# Antibody Side Chains Against a Nucleotidyltransferase

Our target is a nucleotidyltransferase from Actinomycetes: MPQIIDAPVDVELTSDGDPRAFVWNRFEHTVIGQPQAVFKRTRWWENAGSPTRIDTELWRLDASRGGEEQRRYDLRRGADGTWTLALDWG

Our starting binder is an antibody Fv, with heavy-chain and light-chain variable domains: VH: EVQLVQSGAEVKKPGSSVKVSCKASGGTFSRDAISWVRQAPGQGLEWMGGINLFHGRTNYAQKFQGRVTITADESTSTAYMELSSLRSEDTAVYYCARLEVLSEIPEYSWGQGTLVTVSS VL: NFMLTQPHSVSESPGKTVTISCTRSSGSIGLIVIYWYQQRPGSAPTTVIYRDDQRPSGVPDRFSGSIDSSSNSASLTISGLKTEDEADYYCQSRDISRGVTVFGGGTKLTVL

Predicted complex (target, then binder):
């Protein structure tokens, strides 16, 4: 059963802007495999000429801490650029 | 207990390169992160860069970008740091260390250090 | 990016307690993980605290780590000081958003 976390985290990105690590609950989590970008696009069409309101992102990815079994997480990036660990899917 | 064993001391001329090895025993090397840290005489610890073996990526301190190359060979559990265009200011003890990888039962270790002396 | 700031030196008498601070310059100390290393003269560093407040096997329980959100700092506390504790002490974390490791400048502990 997924758990809602909704806690701030720091996220390390690749040069392409994909998440590759984050810190949660005093453990470093390393992303395993390809993260999946999931985000809303409707604001792009509604904000013609002003794209700054469309930078909210949702990422679904697998990560493990210190070589432990991986878990699936959702990371959300807000319009202000801050990251939130939204969900722990297990 | 995990141990990091480094290659021996080296004397190098300015303008040359040095490659220091760091062999790990025990643990799961493919889930490890190895950092390289140097210490000039009488100075503090200076992080040079590291390699994260989960995703195979390297990160370098800006000061060393372009001069340092960090690699690893998982089959031999050995990491390497190569520093090029050596200058006298690069005279230091070079350490490898496990700084970023923590299991629930961490096997923290620092290598014994490798003295690199750069002189004419 | 951020820095970790330590006092240059501290001193205290045998049997007393000393605290070494490690202050994060920007961002919250609660969002990073703090490690502490002891380095005696002529030796490689050794880990005395990992993950803010945990001791590796073999480290005496008179070494403790803590986090103080109000001062945005971590602390290494050494009680019952012994002359063998005279060493340099470094805090360390990662600036994970930049993928780099950050060391404090180090603190020389003198036991008088």
């Amino acid at each position: 059963m997924p758990q809602i976390i909704d806690a701030p985290v720091d996220v390390e990105l690749t040069s392409d802007g994909d998440p590759r690590a984050f810190v949660w609950n005093r453990f470093e989590h390393t992303v395993i495999g390809q993260p999946q970008a999931v985000f809303k696009r409707t604001r792009w069409w509604e904000n013609a000429g002003s794209p700054t309101r469309i930078d909210t992102e949702l990422w679904r990815l697998d990560a493990s801490r210190g070589g432990e079994e991986q878990r699936r997480y959702d990371l959300r990036r807000g319009a202000d650029g801050t990251w939130t660990l939204a969900l722990d899917w297990g | 207990e995990v141990q990091l064993v480094q290659s021996g001391a080296e004397v190098k001329k300015p303008g040359s390169s040095v490659k220091v090895s760091c062999k790990a025993s025990g643990g799961t090397f493919s889930r490890d992160a190895i950092s390289w840290v140097r210490q000039a005489p009488g100075q503090g610890l200076e992080w040079m860069g590291g390699i994260n073996l989960f995703h195979g990526r390297t990160n370098y301190a800006q000061k060393f970008q372009g001069r340092v190359t960090i690699t690893a060979d998982e089959s031999t559990s050995t990491a390497y740091m190569e520093l090029s265009s050596l200058r006298s200011e690069d005279t230091a003890v070079y350490y490898c260390a496990r700084l970023e990888v923590l299991s629930e039962i961490p096997e923290y270790s620092w290598g014994q250090g490798t003295l690199v002396t750069v002189s004419s | 990016n951020f820095m970790l700031t330590q006092p240059h030196s501290v001193s205290e008498s045998p049997g007393k307690t000393v605290t070494i601070s490690c202050t994060r310059s920007s961002g919250s100390i609660g969002l990073i993980v703090i490690y502490w290393y002891q380095q005696r003269p002529g030796s490689a560093p050794t880990t005395v605290i990992y993950r803010d407040d945990q001791r590796p096997s073999g480290v005496p329980d008179r070494f403790s780590g803590s986090i103080d959100s109000s001062s945005n700092s971590a602390s290494l506390t050494i009680s019952g000081l012994k002359t063998e504790d005279e060493a340099d002490y470094y805090c360390q974390s990662r600036d994970i958003s930049r993928g780099v490791t950050v060391f404090g400048g180090g603190t020389k502990l003198t036991v008088l």

Everything said here about structure and binding comes from computed predictions rather than measurements. Residues are numbered sequentially along each chain, not by an antibody scheme.

Let's look at the site, a surface of strands and neighboring loops. The light chain covers the target's hydrophobic Ala21, Phe22 and Val23, along with charged Asp10, Arg26 and Glu28. The heavy chain reaches target Arg20, Thr30 and the loop around Gly67. We build each mutant on the current lead, initially the starting design, and compare the two.

## The light-chain loops and CDR-H1

We begin in CDR-L3 with light-chain Ile96Thr, and predicted affinity falls. Isoleucine rests against target Asp10, Ala21, Phe22 and Val23, whereas the mutant cannot be placed reliably. A smaller, more polar side chain probably covers this largely hydrophobic patch less well.

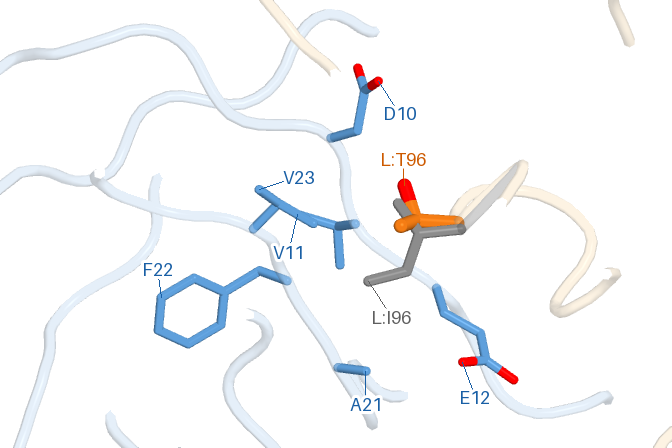
Light-chain Ile96Thr is overlaid on the earlier pose near target Ala21, Phe22 and Val23, with the old side chain gray, the new one orange and target residues blue. Only one of the repeated predictions is pictured each time, with dashes for its possible hydrogen bonds; the discussion ignores those that don't recur across predictions.

In the same loop, light-chain Gly99Arg leaves computed binding about the same. Glycine only grazes target Glu12. Arginine lies against it and hydrogen bonds to the target's Leu13 backbone, while light-chain Ile96 also gains contact with Glu12. But the new positive charge sits near target Arg20, which may cancel those gains. We keep glycine.

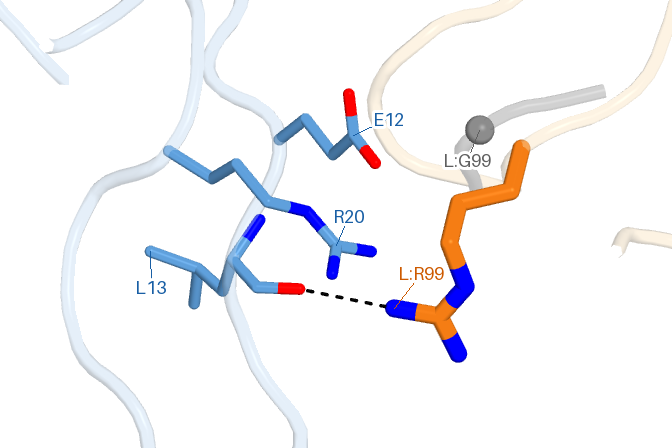
Light-chain Gly99Arg is shown with target Glu12, Leu13 and Arg20.

Over in CDR-H1, heavy-chain Arg31Asn is computed to be unfavorable. Arginine touches target Gly67 and hydrogen bonds to its backbone; with asparagine, the binding mode becomes uncertain. Perhaps the shorter side chain cannot reach that loop.

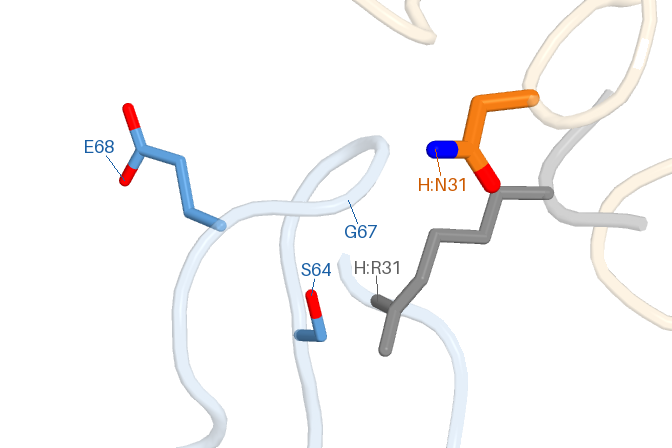
Heavy-chain Arg31Asn is shown with target Ser64, Gly67 and Glu68.

With light-chain Leu31Thr, in CDR-L1, predicted affinity holds roughly steady. A nonpolar contact with target Pro8 gives way to a hydrogen bond with target Asp10. That looks like an even trade, and leucine stays.

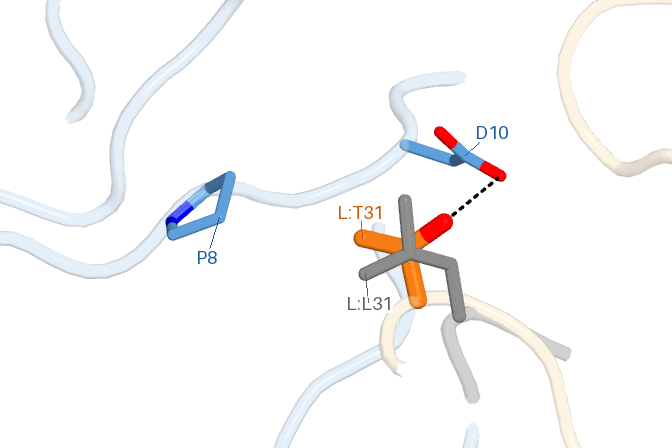
Light-chain Leu31Thr is shown with target Pro8 and Asp10.

Back in CDR-L3, light-chain Ser97His makes the modelled interface deteriorate. Serine just brushes target Val11 and Glu12, and the mutant has no dependable placement. There may be too little room here for a ring.

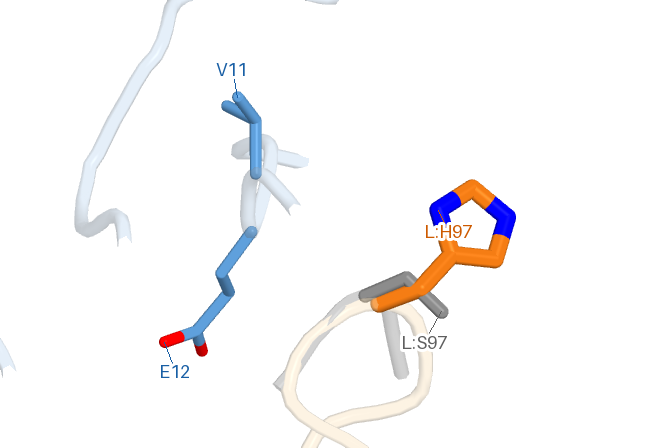
Light-chain Ser97His is shown with target Val11 and Glu12.

What about CDR-L2? Light-chain Arg51Tyr is expected to reduce affinity. Arginine lies against target Arg26 and Phe27, but tyrosine yields no clear arrangement of the complex. A rigid ring may fail to follow the surface as a flexible chain does.

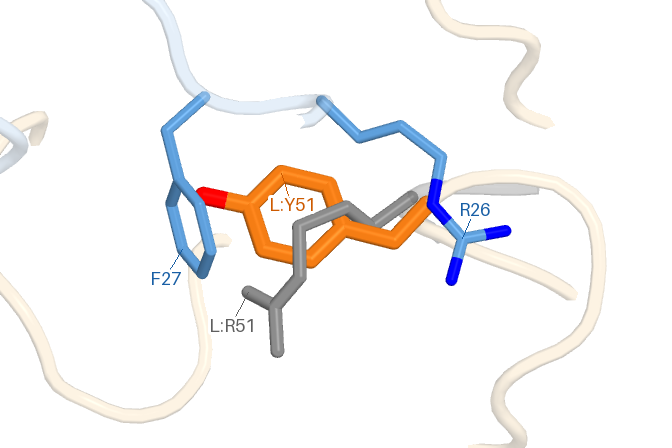
Light-chain Arg51Tyr is overlaid on the earlier pose beside target Arg26 and Phe27.

With a larger ring, light-chain Arg51Trp, computed binding goes down too. The packing on target Arg26 and Phe27 again gives way to an uncertain model. Together, these substitutions suggest that arginine's shape or charge matters more than aromatic area.

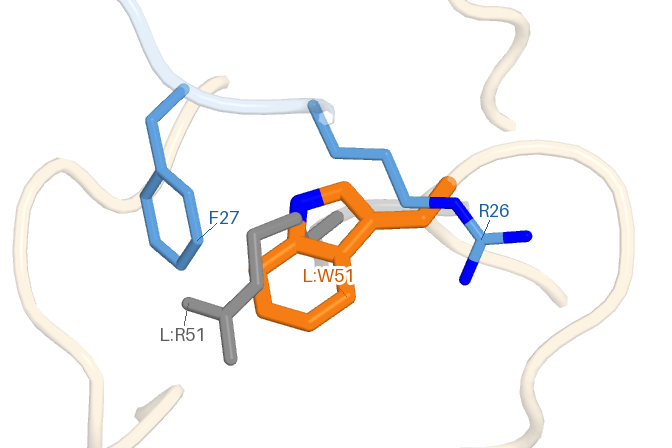
Light-chain Arg51Trp is shown with target Arg26 and Phe27.

Next comes light-chain Ser97Asn, and predicted affinity falls. Serine's faint contact with target Val11 and Glu12 seems little to lose, yet this mutant cannot be positioned with confidence. As with histidine, added size is a plausible cause.

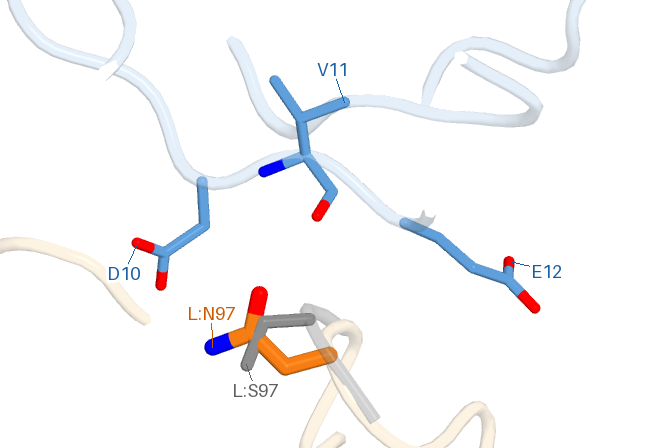
Light-chain Ser97Asn is shown with target Asp10, Val11 and Glu12.

Two residues along, light-chain Gly99Phe is computed to be unfavorable. Glycine hardly meets target Glu12, and phenylalanine leaves the pose unresolved. Since arginine is tolerated, bulk alone is an unlikely explanation; a nonpolar ring may suit these charged surroundings poorly.

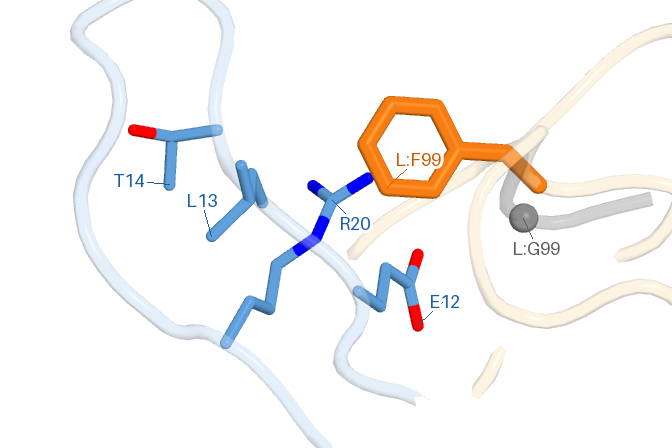
Light-chain Gly99Phe is shown with target Glu12, Leu13, Thr14 and Arg20.

Light-chain Ser97Ala removes a hydroxyl and is computed to be about neutral. Alanine still skims target Val11, though no longer Glu12. This supports the idea that smallness matters here more than hydrogen bonding. The current lead keeps serine.

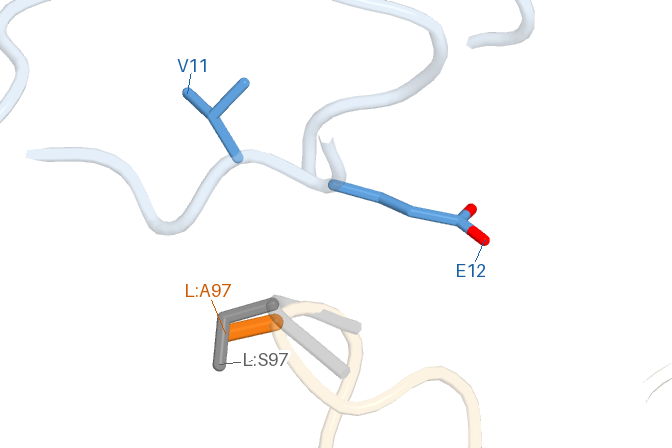
Light-chain Ser97Ala is shown with target Val11 and Glu12.

For heavy-chain Arg31His, predicted affinity is essentially unchanged. Arginine's hydrogen bond and packing at target Gly67 are replaced by a glancing contact with target Gly66. So that bond appears dispensable, and the contacts don't explain why histidine is tolerated when asparagine is not. Arginine stays.

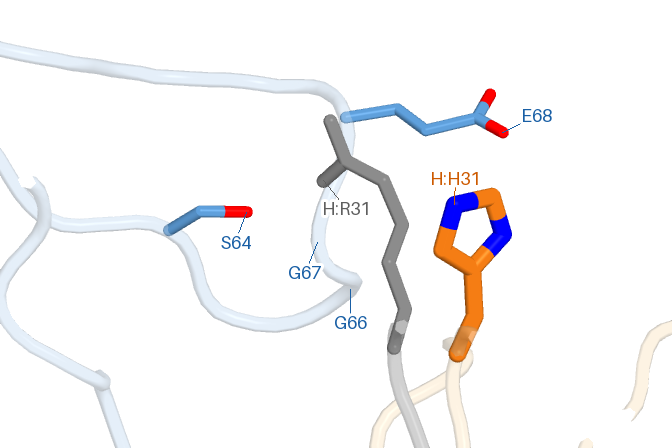
Heavy-chain Arg31His is shown with target Ser64, Gly66, Gly67 and Glu68.

Make the same exchange in CDR-L3, light-chain Arg94His, and the modelled interface deteriorates. Arginine forms a salt bridge with target Glu28, while the mutant has no trustworthy pose. Histidine, shorter and mostly uncharged, presumably cannot maintain that pairing.

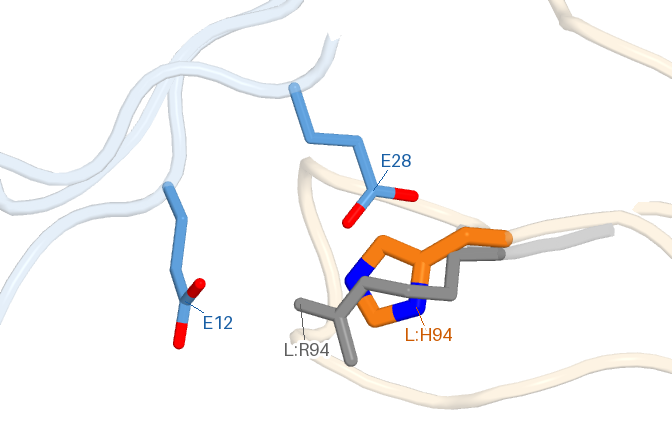
Light-chain Arg94His is overlaid on the earlier pose beside target Glu12 and Glu28.

## CDR-L1 and CDR-H2

Still on the starting design, we take light-chain Gly30Glu, and predicted affinity rises sharply. Glycine has no consistent target contact, whereas glutamate hydrogen bonds through its own backbone to target Arg26. Notice that this is not a salt bridge; replacing flexible glycine may instead steady CDR-L1.

The effects extend to CDR-H3, where heavy-chain Val101 and Leu102 gain packing on target Thr30, and Leu102 on target Ile32. Meanwhile, heavy-chain Phe54 leaves target Gly67, and light-chain Asp53 loses its salt bridge with target Arg26. This mutant becomes the current lead.

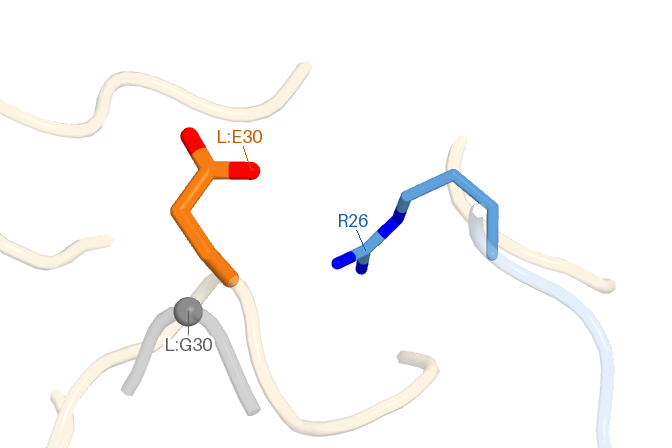
Light-chain Gly30Glu is shown with target Arg26.

On that background, heavy-chain Phe54Trp, in CDR-H2, is expected to reduce affinity greatly. Both rings sit against target Thr30 and Ile32, so look at the neighbors. Heavy-chain His55 loses its packing on target Arg20, and heavy-chain Val101 and Leu102 lose theirs on Thr30. The larger ring seems to hold its place at their expense.

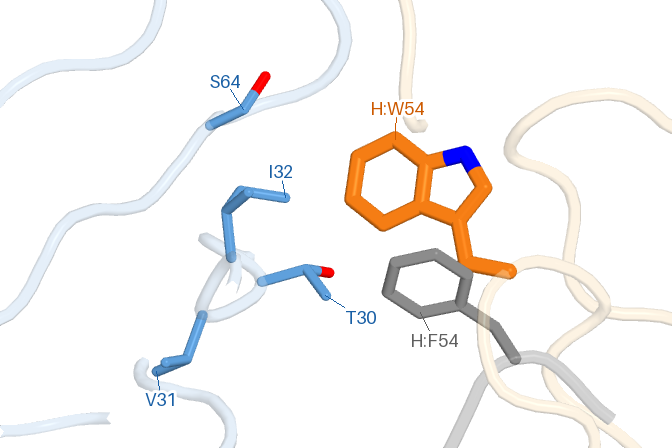
Heavy-chain Phe54Trp is shown with target Thr30, Val31, Ile32 and Ser64.

With light-chain Val33Ala, in CDR-L1, computed binding goes down steeply. Alanine touches target Arg26 as valine does, but the binder shifts. Heavy-chain Val101 comes away from target Thr30, heavy-chain Leu102 from target Ile32, and light-chain Arg94 loses a salt bridge that the current lead makes with target Glu12. Valine's bulk probably helps seat both chains.

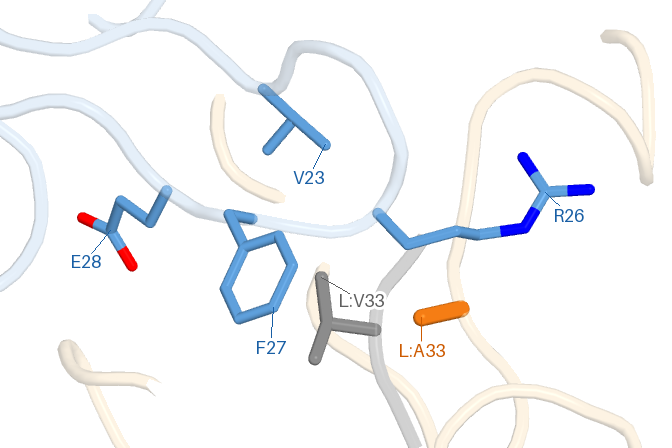
Light-chain Val33Ala is shown with target Val23, Arg26, Phe27 and Glu28.

## CDR-L3 and the target's strands

Now consider light-chain Gly99Ser: the modelled interface improves. Where glycine scarcely reaches target Glu12, serine packs against it and forms a hydrogen bond. A small hydroxyl apparently suits this carboxylate, without arginine's charge or phenylalanine's nonpolar bulk. We carry Ser99 forward alongside Glu30 in the light chain.

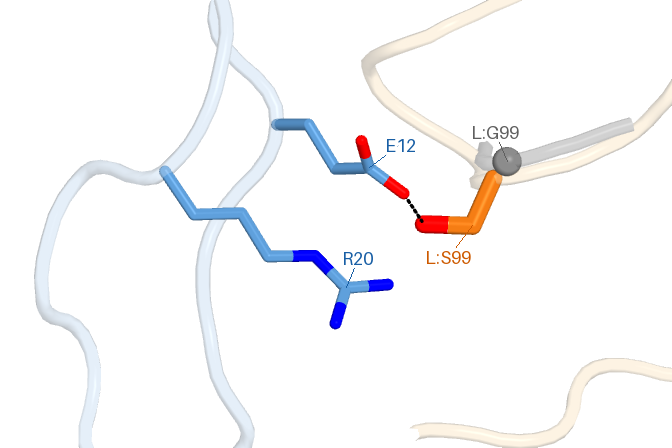
Light-chain Gly99Ser is shown with target Glu12 and Arg20.

Light-chain Ile96Pro is computed to be strongly unfavorable. In the current lead, isoleucine spans target Asp10, Val11, Glu12, Phe22, Val23 and Glu28; with proline, no convincing complex emerges. Proline offers less reach and restricts the backbone, so it may both weaken packing and distort the loop.

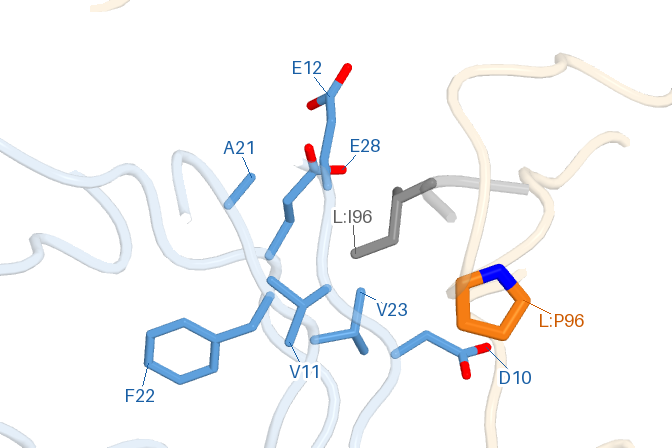
Light-chain Ile96Pro is overlaid on the earlier pose near target Asp10, Glu12, Phe22 and Val23.

Light-chain Ile96Leu is expected to enhance affinity. Leucine keeps contact with target Asp10, Glu12, Phe22 and Val23, gives up Val11 and Glu28, and picks up Ala21. Light-chain Val33 also gains packing on target Val23. The same hydrophobic volume, branched differently, seems to fit better, and we keep it.

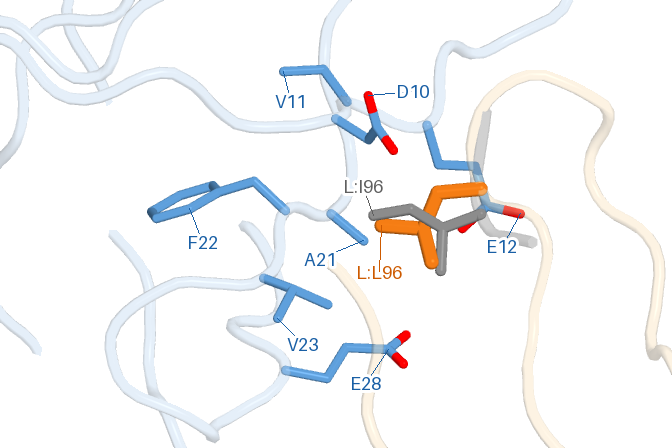
Light-chain Ile96Leu is shown with target Asp10, Glu12, Ala21, Phe22 and Val23.

## The interface as a whole

The best design combines light-chain Gly30Glu, Ile96Leu and Gly99Ser, and its predicted binding is far better than the starting design's: VH: EVQLVQSGAEVKKPGSSVKVSCKASGGTFSRDAISWVRQAPGQGLEWMGGINLFHGRTNYAQKFQGRVTITADESTSTAYMELSSLRSEDTAVYYCARLEVLSEIPEYSWGQGTLVTVSS VL: NFMLTQPHSVSESPGKTVTISCTRSSGSIELIVIYWYQQRPGSAPTTVIYRDDQRPSGVPDRFSGSIDSSSNSASLTISGLKTEDEADYYCQSRDLSRSVTVFGGGTKLTVL

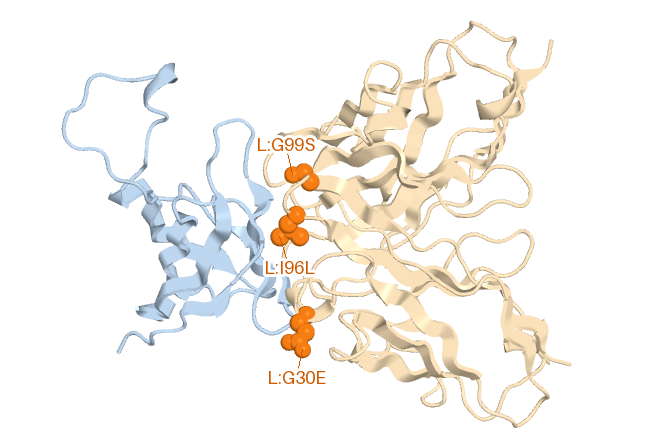
The whole complex shows the target in pale blue and the binder in pale orange, with side chains that differ from the start as orange spheres.

So what does this target want? In the light chain, the predictions favor leucine at 96 over the target's Ala21, Phe22 and Val23, arginine at 94 to pair with target Glu12 and Glu28, and serine at 99 to hydrogen bond with Glu12. Position 97 is best kept small. Around target Arg26 and Phe27, they favor light-chain Glu30 with its backbone hydrogen bond, the branched bulk of Val33 and the long, flexible Arg51.

In the heavy chain, they favor hydrophobic packing by Phe54, Val101 and Leu102 on the target's Thr30 and Ile32 patch. There is some freedom at position 31 of either chain.

They argue against tryptophan at heavy-chain 54 and asparagine at heavy-chain 31. In the light chain, they disfavor aromatic rings at 51 and 99, alanine at 33, histidine at 94, and threonine or proline at 96. Above all, the predictions favor side chains that fit their own patch while preserving contacts across both chains.